Fitting a minibinder to a tautomerase-like protein

How does a small protein grip a helical surface where nonpolar side chains lie among charged ones? Covering alanines and leucines releases water and is generally favorable, but covering the acids and arginines beside them is costly unless they gain new partners. That is the problem posed by our target, a 4-oxalocrotonate tautomerase-like domain-containing protein from Pseudomonadota.

The target sequence: MPMITLNLSRPLDPDTRRAVVRAVTDLTAEVLGKKRELTALAVGHVEHWSVGAEPAGEALTAFHLEVRVTAGTNTKPEKANYIAAVWQALDELVGPLHPASYIVVTDLPADSWGYAGETQEVRHVRSRMVV

The starting minibinder, 65 residues long: MRTFPSLRALMIYLAERRENGAEFRRFLRRARAFRRAHPEDADRPGFSPSKILTPEEVRRLLPGD

A model of the two together, with the target as the first chain:
Amino acid sequence: MPMITLNLSRPLDPDTRRAVVRAVTDLTAEVLGKKRELTALAVGHVEHWSVGAEPAGEALTAFHLEVRVTAGTNTKPEKANYIAAVWQALDELVGPLHPASYIVVTDLPADSWGYAGETQEVRHVRSRMVV
Amino acid sequence: MRTFPSLRALMIYLAERRENGAEFRRFLRRARAFRRAHPEDADRPGFSPSKILTPEEVRRLLPGD
């Protein structure tokens, strides 16, 4: 179940933050096939951004989004579609965007991460054992 | 019909009221097309939802007058 971190170069008002959270959560479910109720998203504001060693992120919204998923659960086309769709949503909701903003889909071995104190591997094995 | 301070304001409003993410993605595509075609109108106060929503969508998502 995915863990998402989104940092932006400027603070978001509450309505915009809720819209961003909803849009990213929906795309994670619909494009990557992840369960909405187990999709975690942390949103932060980072005051000091640089691109090419110069200050950035005032005129254009800079951001970094990373979604962590279990390796082997998403295809290359799904990842490409997710990166494009999230860009489009953020551009509308918080744009104009700085072009040197990054969306990262990180594949993690199932035995190396988890939630509620258990690995994704243990949860997968358990779910297949239930009737 | 309710108007909005901008296209962005409408899209923020719709993010909470869409039926599902597929519907919201359709709204995003229409918003991008509108912004490309009429960039100066997207940020003009009094933005009409009818510019990107069908009459049925307006009735369902924007209840009121």

Every structure and binding outcome here is computed, and none is measured. The binder meets the target with two helices and the loop between them. Each trial makes one or more swaps in the current lead and is compared with it, beginning with the starting design.

Can we make M11K, in the binder's first helix, without worrying about losing binding?

Result: No, predicted binding drops sharply. Binder Met11 rests against target Glu92, whereas the lysine variant cannot be placed on the target with confidence. Lysine beside glutamate sounds attractive, but a charge in a partly buried spot may cost more than the pairing repays. We keep methionine.

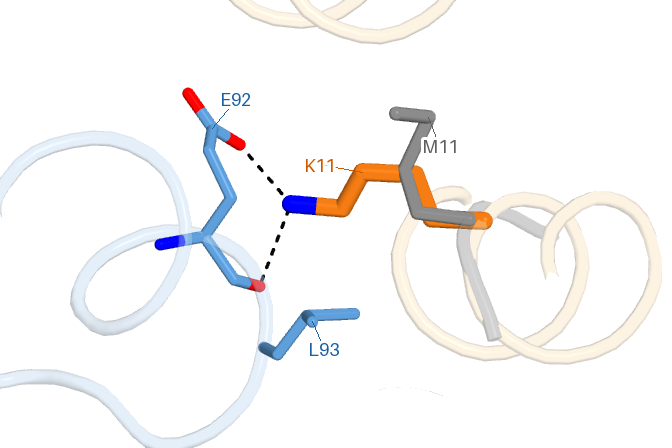
The M11K swap near target Glu92 and Leu93, with the old side chain in gray, the new one in orange and the target's residues in blue. The close-ups each come from a single predicted structure, whose polar contacts are dashed; the text follows the consensus of the predictions, so the two can differ.

What is the verdict on E16R in the first helix together with G21K at the start of the second?

Result: Strongly detrimental to predicted binding, so neither swap stays. In the current lead, binder Glu16 forms a salt bridge with target Arg18, and binder Gly21 makes a backbone hydrogen bond to target Glu30. The variant has no reliable bound arrangement, and this trial alone cannot divide the blame.

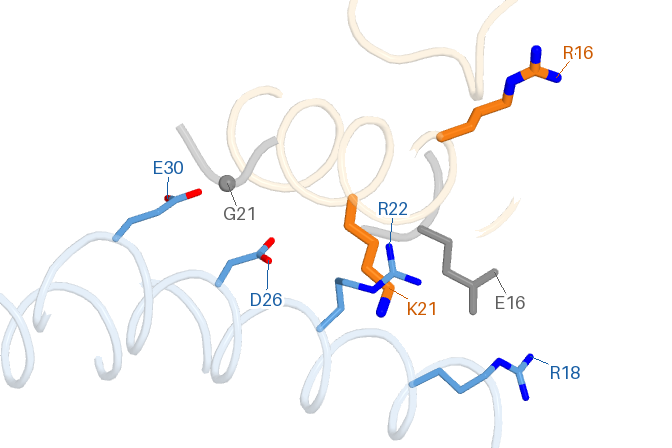
G21K and E16R, laid onto the earlier design's pose, with target Arg18, Arg22, Asp26 and Glu30.

How does L7A, in the first helix, alter the interaction with the target?

Result: The modelled interaction is essentially unaltered. Binder Leu7 only grazes target Glu92, and alanine makes no lasting contact. Binder Met11 also loses its packing on Glu92, which suggests that this contact contributes little. The current lead stands.

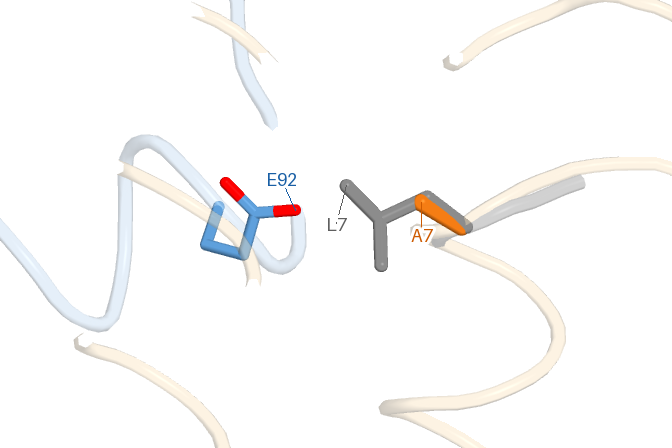
The L7A swap beside target Glu92.

Does N20S, in the connecting loop, hurt or help?

Result: It helps predicted binding, and the variant becomes the current lead. Binder Asn20 and its replacement both merely brush target Glu30, so the contacts do not explain the gain. The smaller serine may suit the turn into the second helix.

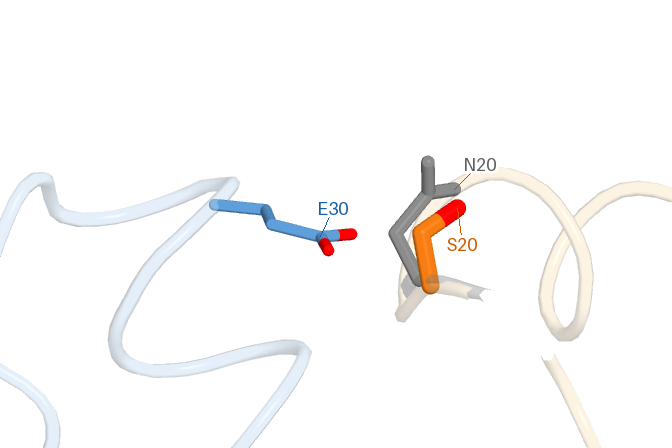
The N20S swap beside target Glu30.

Can we make G21H, at the start of the second helix, and expect to keep binding?

Result: No, binding is predicted to fall steeply, and glycine stays. Binder Gly21 makes its backbone hydrogen bond to target Glu30, while the histidine variant finds no convincing fit. Such a close backbone approach probably leaves little room for a side chain, which would also fit the earlier loss with lysine here.

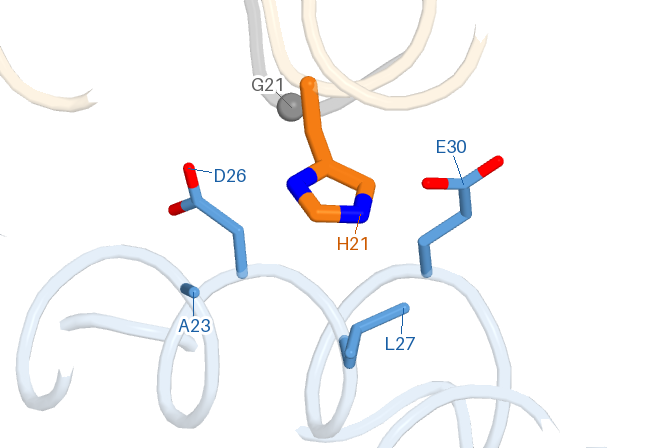
The G21H swap with target Ala23, Asp26, Leu27 and Glu30.

What is the verdict on L28V, in the second helix?

Result: Beneficial in the prediction, and we carry it forward. Binder Leu28 lies against target Ala89 and Glu92, while the shorter valine meets Gln88 and Ala89. Binder Arg32 gains packing on target Asp91 and Glu92 and a salt bridge to Asp91. Meanwhile, binder Met11 leaves target Glu92, and binder Arg25 loses a salt bridge to target Glu30. Less bulk may let the helix settle in a way that outweighs those losses.

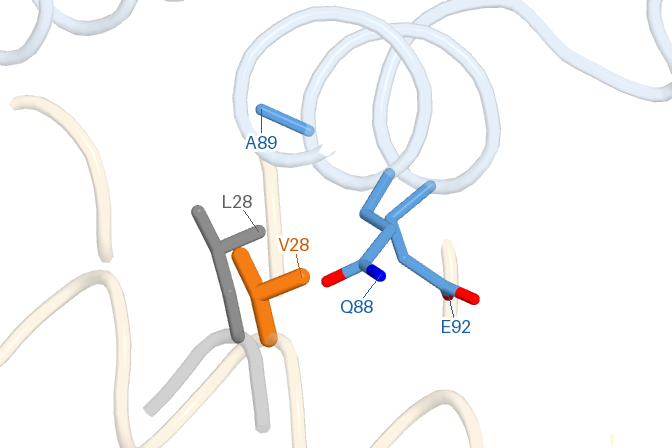
The L28V swap with target Gln88, Ala89 and Glu92.

How do E16R in the first helix and R18S in the loop together alter the interaction?

Result: The predicted interaction is greatly enhanced, and both swaps join the current lead. Binder position 16 gives up its salt bridge to target Arg18, yet the new arginine still lies against that residue despite their like charges. It adds packing on target Ala19 and a backbone hydrogen bond to target Arg22.

The binder's own Arg18 pairs with target Asp26 but presses against the positive target Arg22. Serine trades those contacts for a backbone hydrogen bond to Arg22. Elsewhere, binder Met11 regains target Glu92, and binder Phe24 reaches target Leu93. A closer fit seems to be worth more than the lost salt bridges, though neither swap can take the credit alone.

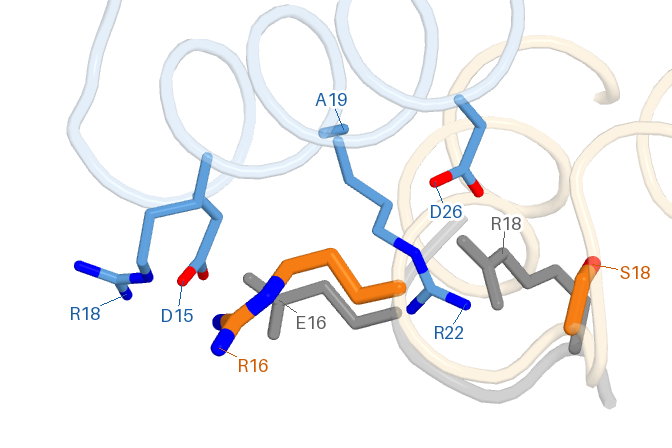
E16R and R18S with target Asp15, Arg18, Ala19, Arg22 and Asp26.

Does F24H, in the second helix, hurt or help?

Result: It hurts predicted binding badly, so phenylalanine remains. Binder Phe24 nestles against target Ala23 and Leu93, whereas histidine keeps only a glancing touch on Ala23. A smaller, more polar ring is probably a poor cover for this nonpolar patch.

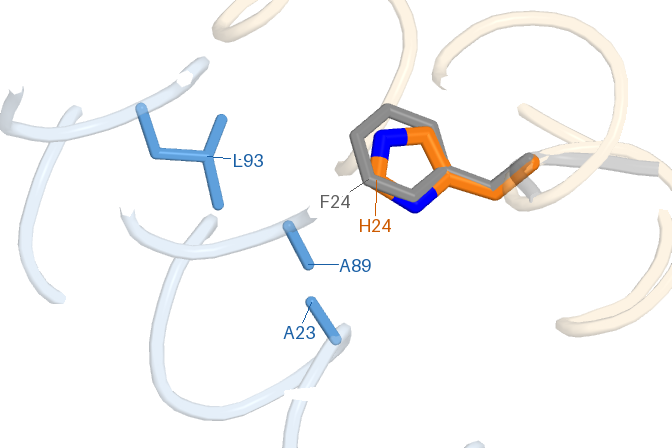
The F24H swap with target Ala23, Ala89 and Leu93.

Can we make L7A without losing binding, now that the current lead has changed?

Result: Yes, binding is expected to hold steady. Once again, binder position 7 loses its faint touch on target Glu92, and binder Met11 slips off the same residue. With nothing gained, we keep leucine.

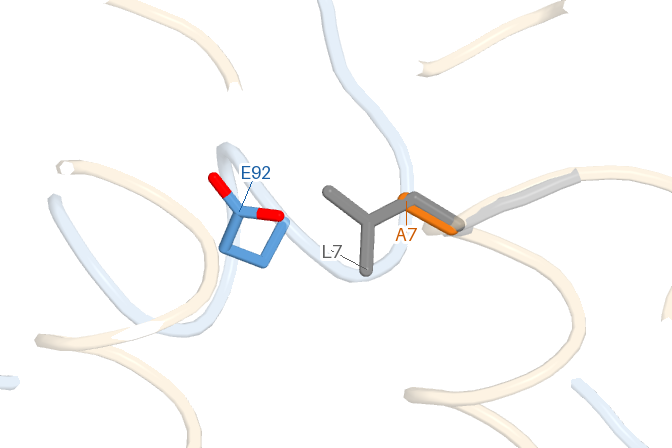
The L7A swap and target Glu92.

What is the verdict on R8Y in the first helix combined with S18D in the loop?

Result: Highly detrimental to computed binding, and both are dropped. Binder Arg8 hydrogen-bonds to the backbone of target Asp91, Glu92 and Gly95 and lies against Leu93 and Gly95, while binder Ser18 bonds to target Arg22. The variant yields no trustworthy complex. Tyrosine probably cannot reproduce arginine's fan of hydrogen bonds at the end of a helix, and aspartate may be repelled by target Asp26. Either swap, or both, could be responsible.

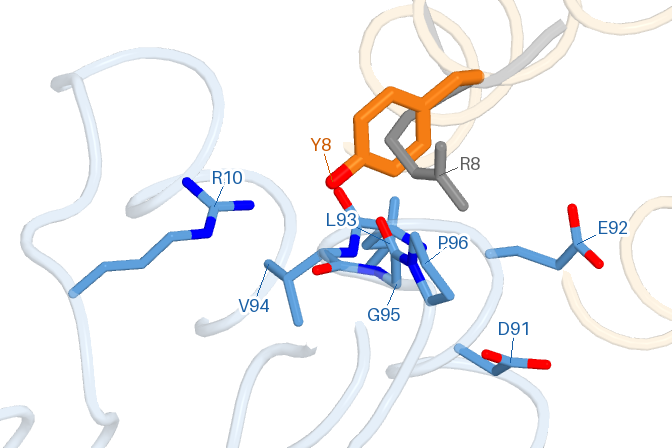
R8Y, laid onto the earlier design's pose, with target Arg10 and the stretch from Asp91 to Pro96.

How does Y13F, in the first helix, alter the interaction?

Result: It leaves the predicted interaction about the same, and tyrosine stays. Neither ring at binder position 13 keeps in contact with the target, so the hydroxyl group appears to matter little here.

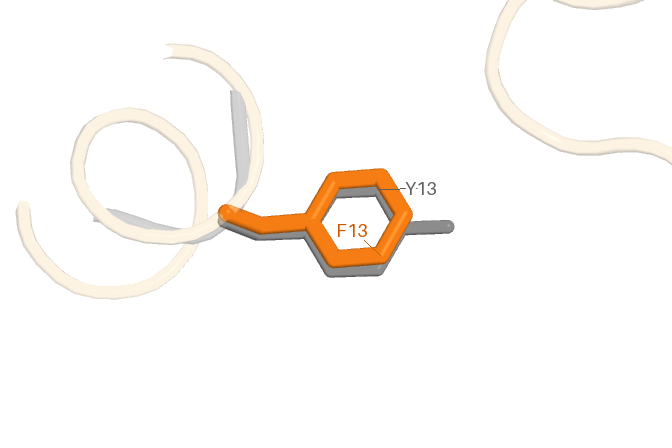
The Y13F swap, with no target residue near enough to be drawn.

Does R16Y, in the first helix, hurt or help?

Result: It hurts modelled binding and is set aside. Tyrosine retains the packing on target Arg18 and the backbone hydrogen bond to target Arg22, but loses target Ala19. Binder Met11 also comes off target Glu92. Relieving the like-charge pairing apparently does not compensate for the poorer fit.

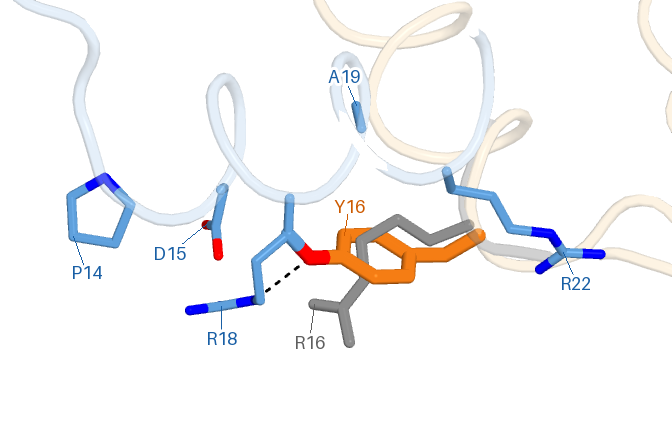
The R16Y swap with target Pro14, Asp15, Arg18, Ala19 and Arg22.

Can we make S20Q, in the loop, without worrying about binding?

Result: No, a large drop is predicted, and serine stays. Binder Ser20 skims target Arg22, Asp26 and Glu30, and glutamine skims only the acids. Farther away, binder Arg32 loses its packing on target Asp91 and its salt bridge to Glu92. The local contacts explain little, but serine outranks both asparagine and glutamine, so a larger side chain may disturb how the loop seats the second helix.

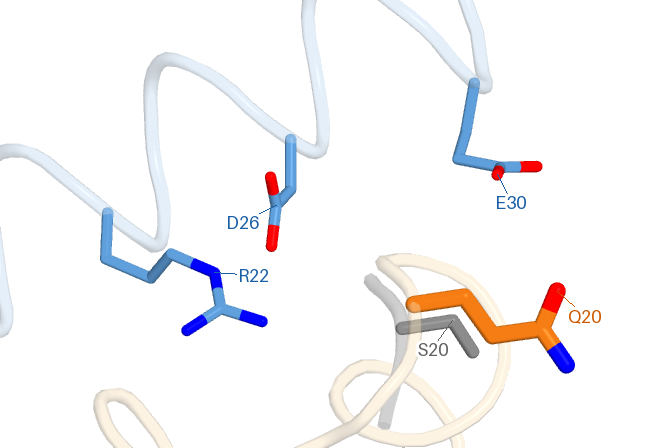
The S20Q swap with target Arg22, Asp26 and Glu30.

What is the verdict on R25M, in the second helix?

Result: Beneficial for predicted binding, so it enters the current lead. Binder Arg25 leans on target Leu27, and methionine keeps that contact while also reaching target Ala85. A flexible, uncharged chain plausibly suits these nonpolar neighbors better than one with a charged tip.

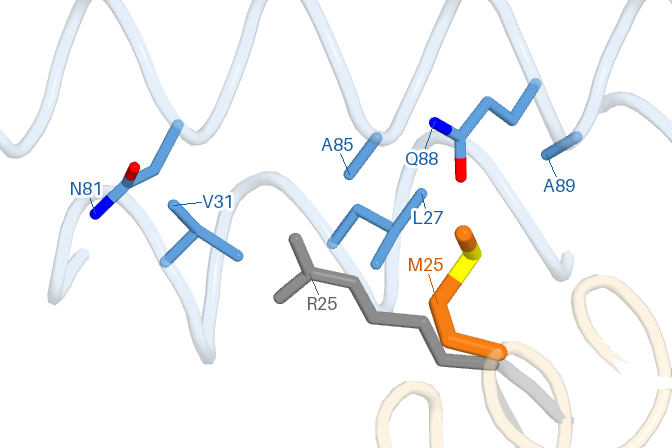
The R25M swap with target Leu27, Val31, Asn81, Ala85, Gln88 and Ala89.

How do R16D in the first helix and R32N in the second together alter the interaction?

Result: The computed interaction is diminished, and both arginines remain. In the current lead, binder Arg16 also forms a salt bridge with target Asp15. Aspartate loses that bridge and the packing on target Arg18 and Ala19, keeping only the backbone bond to Arg22.

Binder Arg32 lies along target Gln88, Asp91 and Glu92 and forms salt bridges with both acids, while asparagine offers just a backbone hydrogen bond to Glu92. New packing, of binder Met25 on target Gln88 and binder Val28 on target Glu92, does not make up the difference. Lost reach and positive charge are likely causes, but we cannot separate the two swaps.

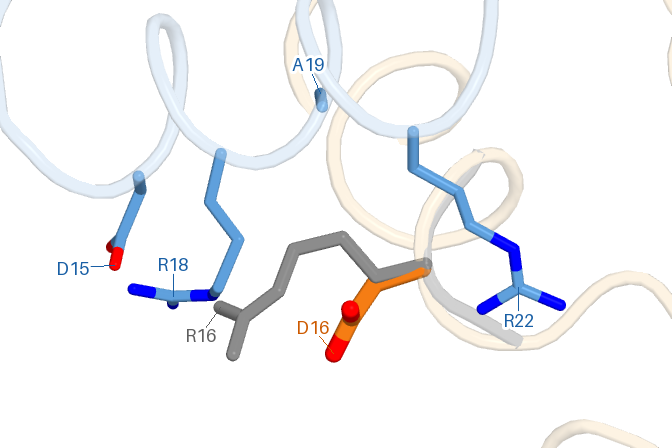
The R16D swap with target Asp15, Arg18, Ala19 and Arg22.

Does R16K, in the first helix, hurt or help?

Result: Neither, as predicted binding is about the same, and we keep arginine. Lysine preserves the salt bridge to target Asp15, the packing on target Arg18 and Ala19, and the backbone bond to target Arg22. This suggests that a long, positive side chain is what counts.

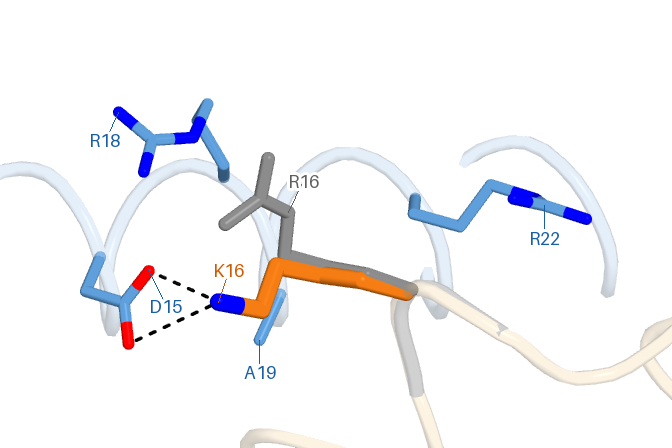
The R16K swap with target Asp15, Arg18, Ala19 and Arg22.

The best design in the series carries E16R, R18S, N20S, R25M and L28V. It ranks far above the start in predicted binding, and its interface is modelled with confidence.

Its sequence: MRTFPSLRALMIYLARRSESGAEFMRFVRRARAFRRAHPEDADRPGFSPSKILTPEEVRRLLPGD

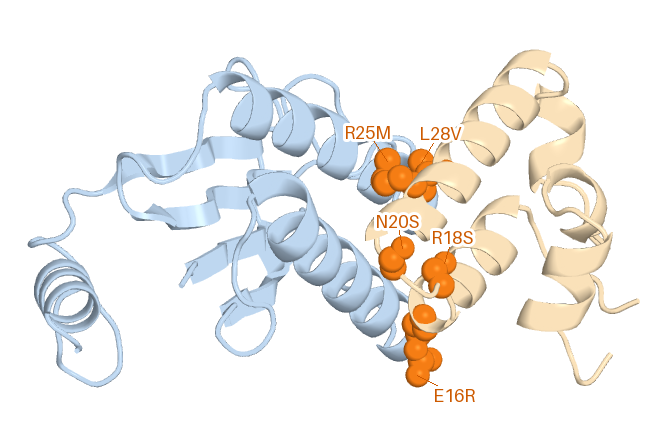
The whole final complex, with the target in pale blue, the binder in pale orange and the side chains that differ from the start as orange spheres.

So what does this target want from a binder? At the center, the predictions favor nonpolar side chains of suitable size: binder Phe24 on target Ala23 and Leu93, binder Met25 on target Leu27 and Ala85, and a compact binder Val28 on target Gln88 and Ala89. Binder Ile12 and Ala15 cover target Ala19, though no trial tests them.

Around that center, the predictions favor long, positive side chains: arginine or lysine at binder position 16, reaching target Asp15 and Ala19, and binder Arg8 and Arg32 at the helix end bearing target Asp91 and Glu92. The evidence for Arg8 and Arg32 comes from contacts and paired swaps, and the salt bridge from binder Arg35 to target Glu92 is untested. In and beside the binder's loop, small residues are preferred, namely Ser20, Gly21 and, on paired evidence, Ser18.

Binder positions 7 and 13 tolerate the swaps tried. The predictions argue against lysine at 11, tyrosine or probably an acid at 16, bulk at 20 or 21, and a polar ring at 24. They also favor judging a salt bridge by the fit around it, since a design can give one up and still rank higher.